# Editing a minibinder against a Clostridia anti-sigma factor antagonist

The target is an anti-sigma factor antagonist from a Clostridia bacterium.

Target sequence: MIRIEHRQDRLVVFLEGELTFYNSSEIKEQIKREITGNEEQLILEFSGLTMIDSSGVGIIISLLKKMNGKDLVVVAPPPKIARVLEITRINQIVPIVGTLDEAYQK

Starting binder sequence: SSEEEEEDERIVRRARKDFKDYMKDLEDILEERRKKRKKRGEDDEEELRMDKEIQKIEENLFKLHEKMLKEVMRRRERRRRRRRRRGR

In silico complex, binder last:
């Protein structure tokens, strides 16, 4: 499940449930359709995620490319999700913060 | 059912294609970073280290993807064996 909010010059995406090979392509396209080019930041809010696999990590890469140098931040991944981001090392190129307020202060 | 098997096959094909696209996206990110450095005329050790991190991401994500596909394939094979036993 996905909820997308435009907040000033930010696009905030709340993800709930699974982000896996089953649904990641559809979720990626939903997010991309909301990127108009006026956004300075994309926030992926992960606190509601229960599962992520390699395809889910893959959409983060595609969205990073779509942002084309603009900011992309992951917020509040639960421990199991954070571990997958660490194993893939995606956390080395995408900032991970604990709260939306921290993302806003970037 | 035959419909379930065909859907599983489509899902796996899509997952493989999507993954190739994600790996290409990662390589495009690397190439754009190289082009920007060349235009600036700067070689920064931190920028080169970041490129090495991106290459590590590529490797680790590939390993995770292969593990995921193996698990999906094992589940499909178990379903096929159970159906053949009941359908005979």
């Amino acid at each position: 499940m996905i909820r997308i909010e435009h907040r000033q010059d930010r696009l905030v995406v709340f993800l709930e449930g699974e982000l896996t090979f089953y649904n990641s392509s559809e979720i990626k396209e939903q997010i991309k359709r909301e990127i108009t080019g006026n956004e300075e930041q994309l926030i992926l809010e992960f606190s509601g995620l229960t599962m992520i696999d390699s395809s889910g990590v893959g959409i983060i890469i595609s969205l990073l490319k779509k942002m084309n140098g603009k900011d992309l931040v992951v917020v509040a991944p639960p421990p199991k999700i954070a571990r997958v981001l660490e194993i893939t090392r995606i956390n080395q190129i995408v900032p991970i913060v604990g709260t939306l307020d921290e993302a806003y202060q970037k | 059912s035959s419909e379930e098997e065909e859907e599983d096959e489509r899902i796996v094909r899509r997952a493989r294609k999507d993954f190739k696209d994600y790996m290409k996206d990662l390589e495009d990110i690397l190439e754009e970073r190289r082009k920007k450095r060349k235009k600036r005329g700067e070689d920064d050790e931190e920028e080169l280290r970041m490129d090495k991190e991106i290459q590590k991401i590529e490797e680790n994500l590939f390993k995770l993807h292969e593990k995921m596909l193996k698990e999906v394939m094992r589940r499909r094979e178990r379903r096929r064996r159970r159906r053949r036993r009941r359908g005979r």

All structures and binding changes described here are computed predictions, not laboratory measurements.

## L to V at position 26, N to H at 60, H to T at 65

L26, in the binder's first helix, rests on target I61. In its second helix, N60 hydrogen-bonds to the target's I87 backbone, and H65 grazes target S54. With these edits, predicted binding worsens, so the starting sequence remains the working design.

V26 and H60 preserve those contacts and T65 hydrogen-bonds to S54, but binder V72 leaves target F21. The contacts do not clearly explain the decline.

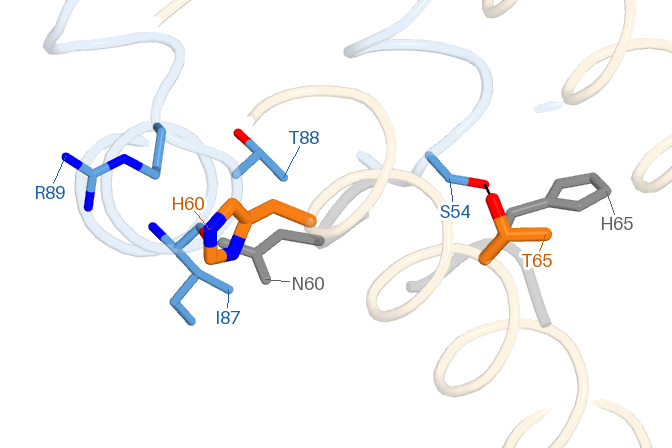
N to H at 60 and H to T at 65 near target S54, I87 and T88, with old side chains gray, new ones orange and target residues blue. These views use one predicted model apiece and draw its polar contacts as dashes; some don't hold up in repeat predictions, and the text doesn't count them.

## A to F at position 15, E to Y at 53, L to I at 61, M to V at 68

Binder A15 and M68 touch target F21, E53 forms a salt bridge with target R89, and L61 lies against target S54 and V57. This variant is predicted to bind far less strongly than the working design.

F15 and V68 still reach F21, but Y53 cannot form the salt bridge, and binder I61 trades its partners for target T88. Either loss could matter.

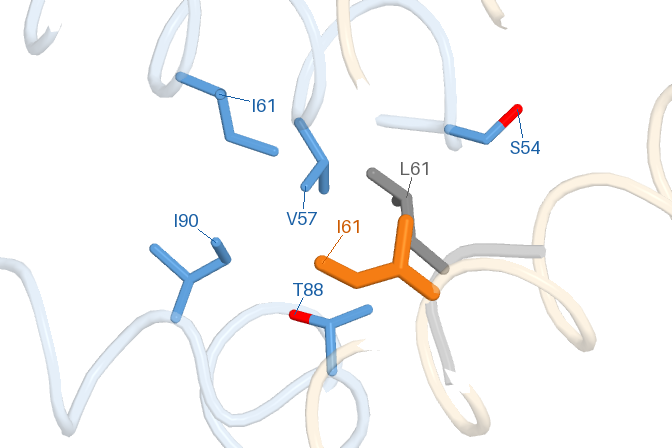
L to I at 61, beside target S54, V57 and T88.

## R to K at position 14, A to E at 15, L to V at 26

Binder R14 brushes target F21 and Y22, A15 touches F21, and L26 meets target I61. Going by the prediction, the edited binder may well hold the target less avidly.

K14 and E15 gain hydrogen bonds to target S25 and S54, respectively, while binder Y22 and V72 lose packing. New polar contacts may not repay lost packing, since polar groups must shed water to make them.

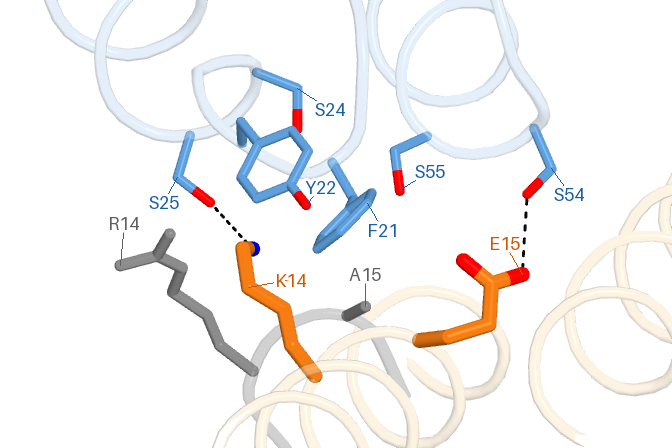
R to K at 14 and A to E at 15, near target F21, S25 and S54.

## F to L at position 19, D to W at 28, I to V at 57, L to R at 61

Binder F19 has no steady partner, and D28 pairs with target K65. I57 sits against target R89, I90 and I93, and L61 against target S54 and V57. Modelled binding falls sharply.

No reliable complex emerges, so new contacts cannot be read. Putting charged arginine against a nonpolar valine is one plausible cause.

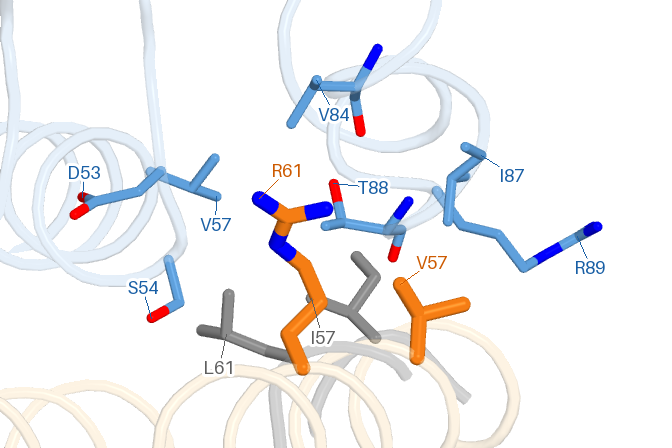
L to R at 61 and I to V at 57, overlaid on the earlier pose near target V57 and R89.

## Y to Q at position 22, L to Y at 26, N to M at 60

Binder Y22 lies across target S55, G58, I59 and S62. L26 touches target I61, and N60 bonds to the target's I87 backbone. The variant is expected to bind much less strongly.

Its placement is uncertain. Glycine leaves an exposed patch of helix that a flat ring can cover, which glutamine may do poorly. Methionine also lacks asparagine's hydrogen-bonding amide.

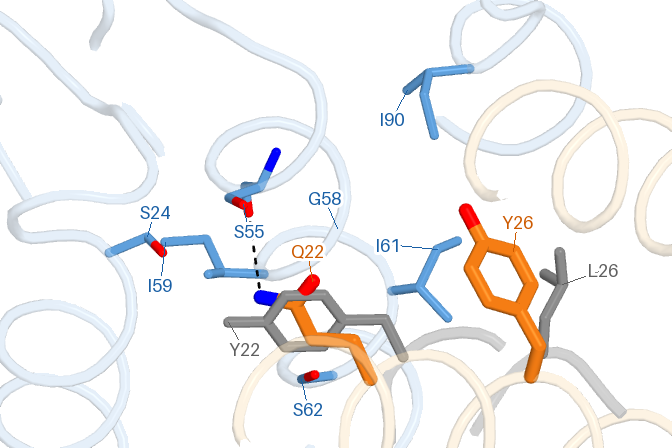
Y to Q at 22 and L to Y at 26, by target G58 and I61.

## I to K at position 57, L to S at 61, M to A at 68

Binder I57, L61 and M68 form a nonpolar stripe along the second helix, meeting target I90, V57 and F21, respectively. With these edits, the binder is predicted to grip far less avidly.

The model finds no dependable pose. Stripping away so much nonpolar surface is probably costly, and lysine could be repelled by target R89.

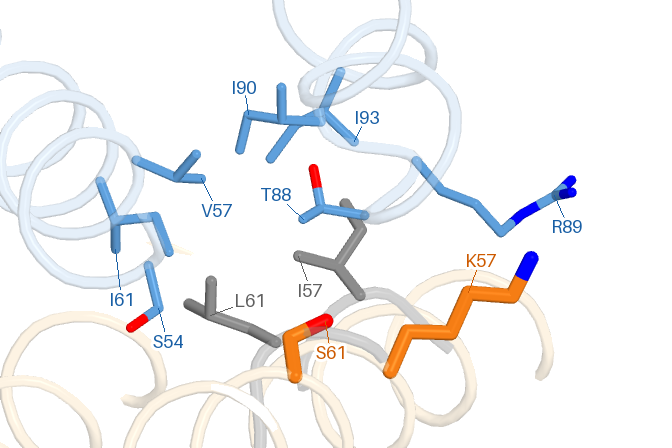
I to K at 57 and L to S at 61, overlaid on the earlier pose near target V57, R89 and I90.

## Y to T at position 22, D to Y at 25, M to W at 68

Binder Y22 covers target G58, and M68 touches target F21. Binder D25 hydrogen-bonds to target S62 and forms a salt bridge with target K65. Computed binding worsens greatly.

The binder has no well-defined position. Losing both the ring at 22 and the neighboring acid may undermine the first helix's hold.

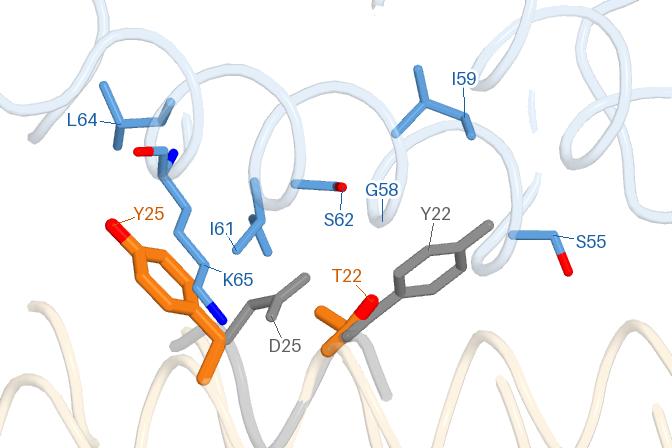
Y to T at 22 and D to Y at 25, near target G58, S62 and K65.

## Y to F at position 22, D to N at 28, I to R at 57, H to Y at 65

Binder Y22 lies over target G58, D28 pairs with target K65, I57 meets target R89, I90 and I93, and H65 skims target S54. The prediction is for much weaker binding.

No trustworthy pose results. Phenylalanine keeps the ring, so arginine at 57, bringing positive charge near R89, is a likelier suspect, though it is not tested alone.

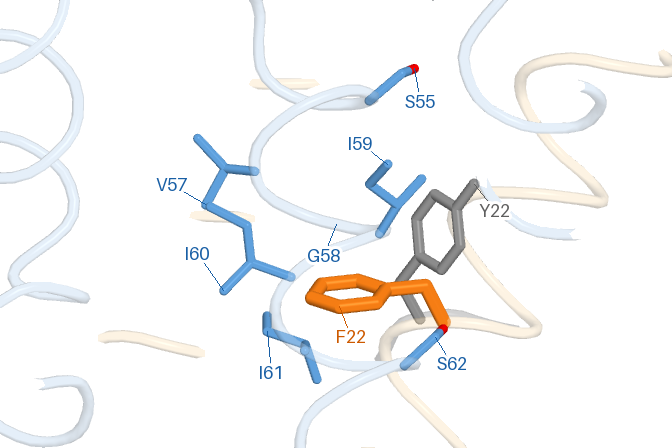
Y to F at 22, overlaid on the earlier pose near target S55, G58 and S62.

## R to W at position 14, D to N at 28, E to D at 53, I to V at 54

Binder R14 grazes target F21 and Y22. D28 and E53 form salt bridges with target K65 and R89, respectively, and I54 touches target I93. The edited binder may well bind less avidly, according to the model.

Both bridges disappear, as does binder D25's bridge to K65, and neither W14 nor V54 has a steady partner. The side chains at 53 and 54 are each a carbon shorter, so reach probably matters here.

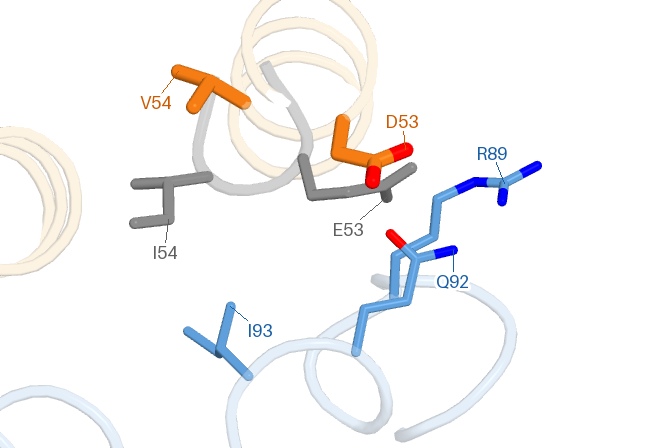
E to D at 53 and I to V at 54, beside target R89, Q92 and I93.

## D to E at position 21, E to I at 32, V to E at 72

Binder D21 and E32, in the first helix, have no steady partners. V72, in the second, touches target F21. Predicted binding improves, and this becomes the working design.

E21 forms a salt bridge with target K28, presumably thanks to its extra length. E72 keeps the F21 contact and hydrogen-bonds to target Y22, while I32 just brushes target N68. The new polar links may extend the interface, although no edit can be credited individually.

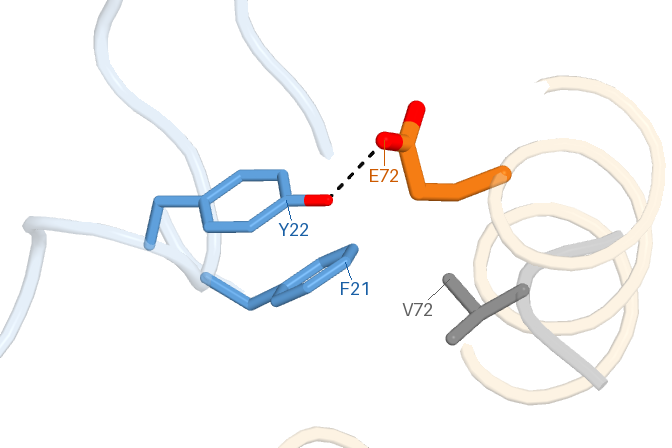
V to E at 72, beside target F21 and Y22.

## D to H at position 18, D to W at 28, L to Y at 69

Binder D18 barely reaches target S25, D28 pairs with target K65, and L69 now touches target F21. This variant is predicted to bind far less strongly than the working design.

H18 settles against S25. W28 touches K65 without complementing its charge, and Y69 has no steady partner. Those two losses may outweigh the added contact.

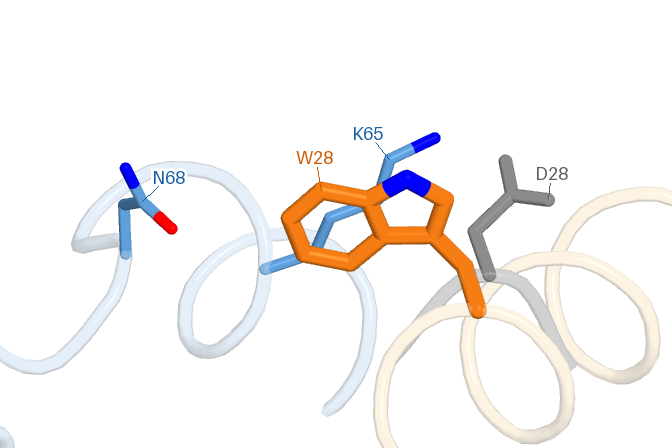
D to W at 28, near target K65 and N68.

## R to E at position 14, L to G at 26, D to N at 28, L to I at 61

Binder R14 now lacks a steady partner. L26 meets target I61, D28 pairs with target K65, and L61 touches target S54, V57 and T88. With these edits, much less avid binding is expected.

The model cannot place the binder confidently. Glycine removes a packing side chain and tends to destabilize helices, which may compound the loss of charge at 28.

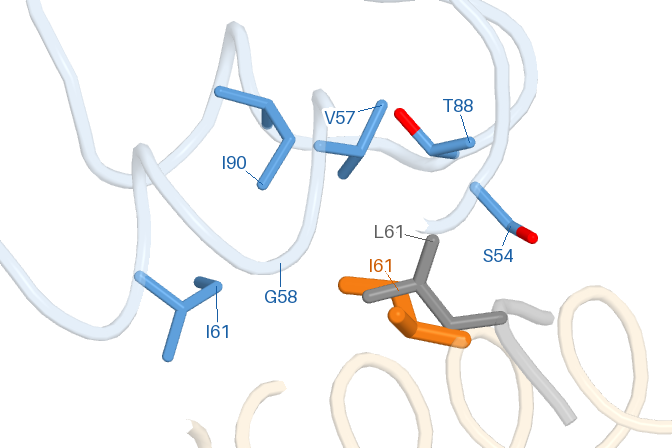
L to I at 61, among target S54, V57 and T88.

## D to T at position 25, I to Y at 57, M to T at 73

Binder D25 engages target S62 and K65, I57 lies against target I90 and I93, and M73 skims target F21. Modelled binding drops steeply.

The pose is unreliable. Threonine lacks the charge that suits K65, and tyrosine may be too bulky for isoleucine's place.

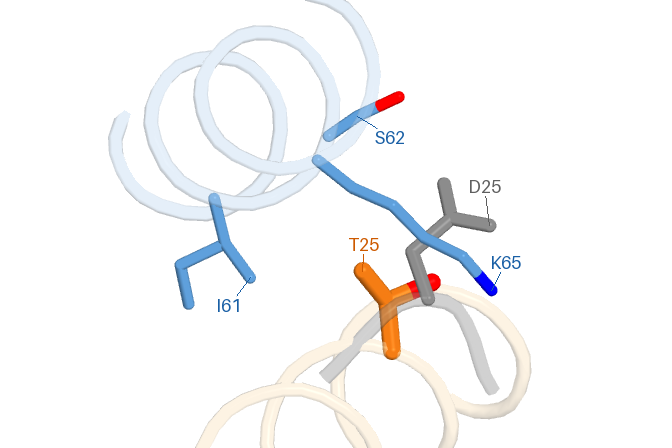
D to T at 25, beside target S62 and K65.

## D to K at position 18, E to G at 72, R to Y at 75

Binder D18 grazes target S25. E72 touches target F21 and hydrogen-bonds to target Y22, which binder R75 brushes. The variant is computed to bind less strongly.

K18 puts positive charge near target K28. G72 and Y75 make no steady contact, and binder R76 loses a hydrogen bond to Y22. Repulsion and a looser hold on this loop could both contribute.

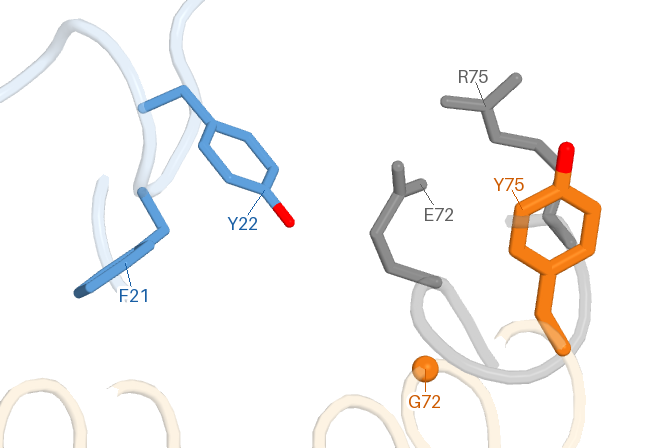
E to G at 72 and R to Y at 75, near target F21 and Y22.

## L to I at position 26, K to Q at 36, R to K at 75

Binder L26 rests on target I61, K36 has no steady partner, and R75 brushes target Y22. By the model's estimate, the edited binder may well bind less avidly.

I26 still meets I61, and neither Q36 nor K75 finds a steady partner, so the contacts explain little. Like valine, isoleucine branches near the backbone and may suit this helical position less well than leucine.

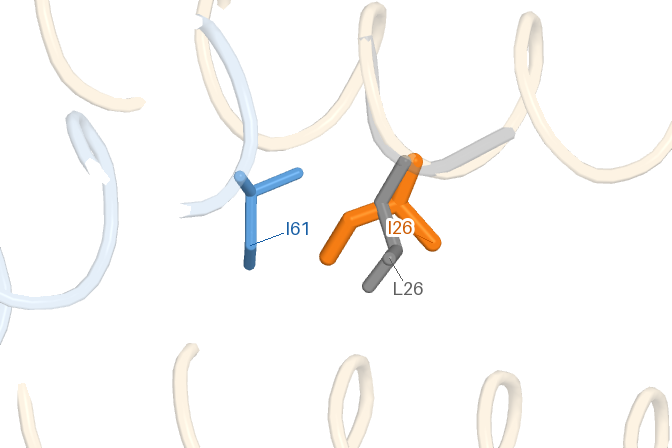
L to I at 26, against target I61.

## A to F at position 15, K to L at 56, E to G at 66, M to R at 68

Binder A15 touches target F21, and K56 lies close to the like-charged target R89. E66 has no steady partner, and M68 now rests on target D53 and S54. Predicted binding strengthens, and these edits join the working design.

L56 packs against R89 without the repulsion, and R68 forms a salt bridge with D53. F15 stays on F21, G66 makes no steady contact, and binder D25 loses its bridge to target K65. Better charge matching is a plausible reason for the gain. F15 also appeared in a much poorer design, so its contribution is unclear.

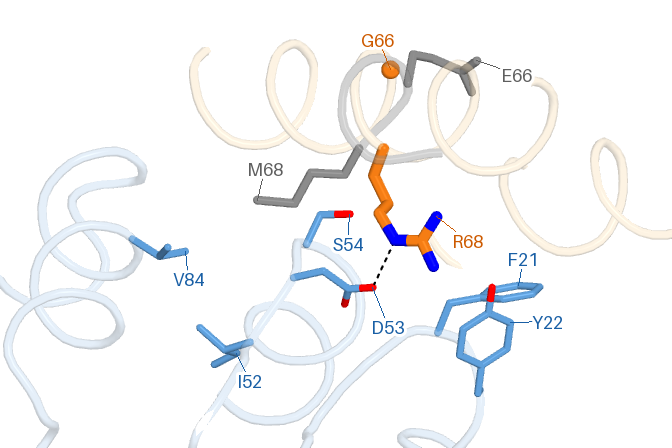
M to R at 68 and E to G at 66, with target F21, D53 and S54.

## K to E at position 36, I to L at 54, L to I at 64, R to W at 68

Binder K36 now hydrogen-bonds to the target's G69 backbone. I54 touches target I93, L64 touches target S54, and R68 pairs with target D53. The variant is expected to bind less strongly than the working design.

W68 spreads over target F21, Y22 and D53, hydrogen-bonding to D53, and I64 adds target T88. However, the salt bridge and the G69 bond are gone, and L54 loses I93. Broader contact apparently does not replace these specific pairings.

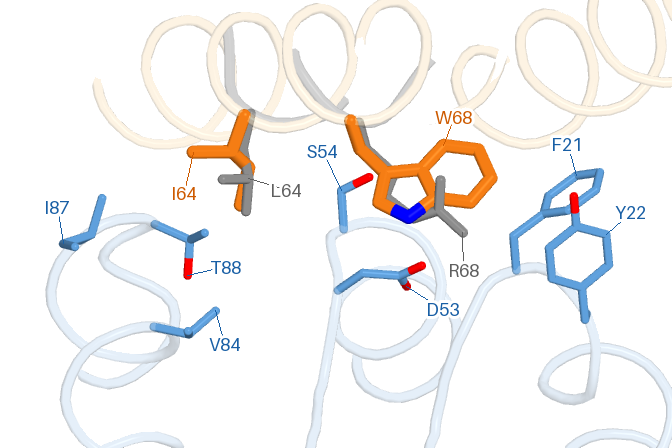
R to W at 68 and L to I at 64, near target Y22, D53 and T88.

## F to M at position 15, I to L at 29, K to N at 36, E to Q at 53

Binder F15 touches target F21, and I29 lies against target I61, L64 and K65. K36 bonds to the target's G69 backbone, and E53 pairs with target R89. With these edits, the binder is predicted to hold far less avidly.

The pose shifts. M15 moves to target S54 and T88, L29 keeps only K65, N36 bonds to target N68, and Q53 loses steady contact. Weaker anchoring on both helices may allow the slip.

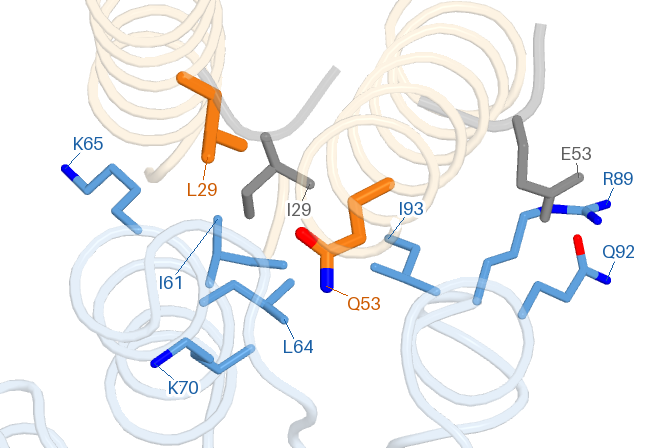
I to L at 29 and E to Q at 53, near target I61, L64 and R89.

## The final design

The best design carries A to F at position 15, D to E at 21, E to I at 32, K to L at 56, E to G at 66, M to R at 68 and V to E at 72. It is predicted to bind far better than the starting design, with a confidently modelled interface.

Final binder sequence: SSEEEEEDERIVRRFRKDFKEYMKDLEDILEIRRKKRKKRGEDDEEELRMDKEIQLIEENLFKLHGKRLKEEMRRRERRRRRRRRRGR

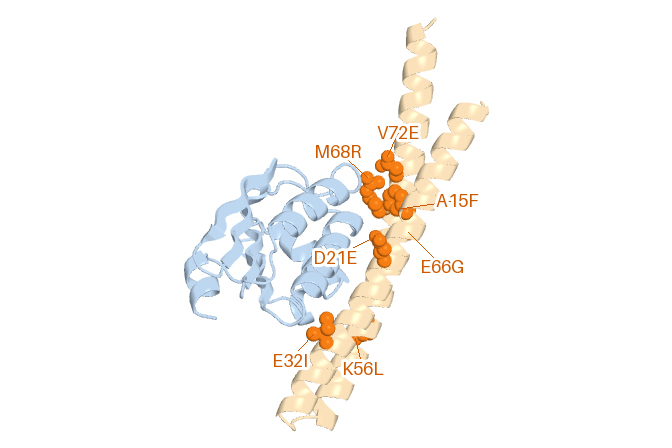
The final complex, with the target pale blue, the binder pale orange and side chains that differ from the start as orange spheres.

## What this target wants

Because the edits come in groups, single-position preferences are inferences. The predictions favor a largely nonpolar center. On the binder's first helix, Y22 covers target G58, and L26 and I29 meet target I61. On the second, I54 and I57 meet target I93, and L61 meets target V57. Shape seems to matter, since even swaps among leucine, isoleucine and valine at these positions accompany weaker predicted binding.

Around that center, the predictions favor matched polar groups. Binder acids at 21, 28 and 53 face target K28, K65 and R89, respectively, and binder R68 faces target D53. Binder D25, N60 and E72 hydrogen-bond to target S62, the I87 backbone and Y22, while an uncharged side chain at 56 appears to suit R89.

The predictions disfavor positive charge near target K28 or R89, charged or very small residues in the nonpolar center, shortening or neutralizing the paired acids, and trading a salt bridge for aromatic bulk.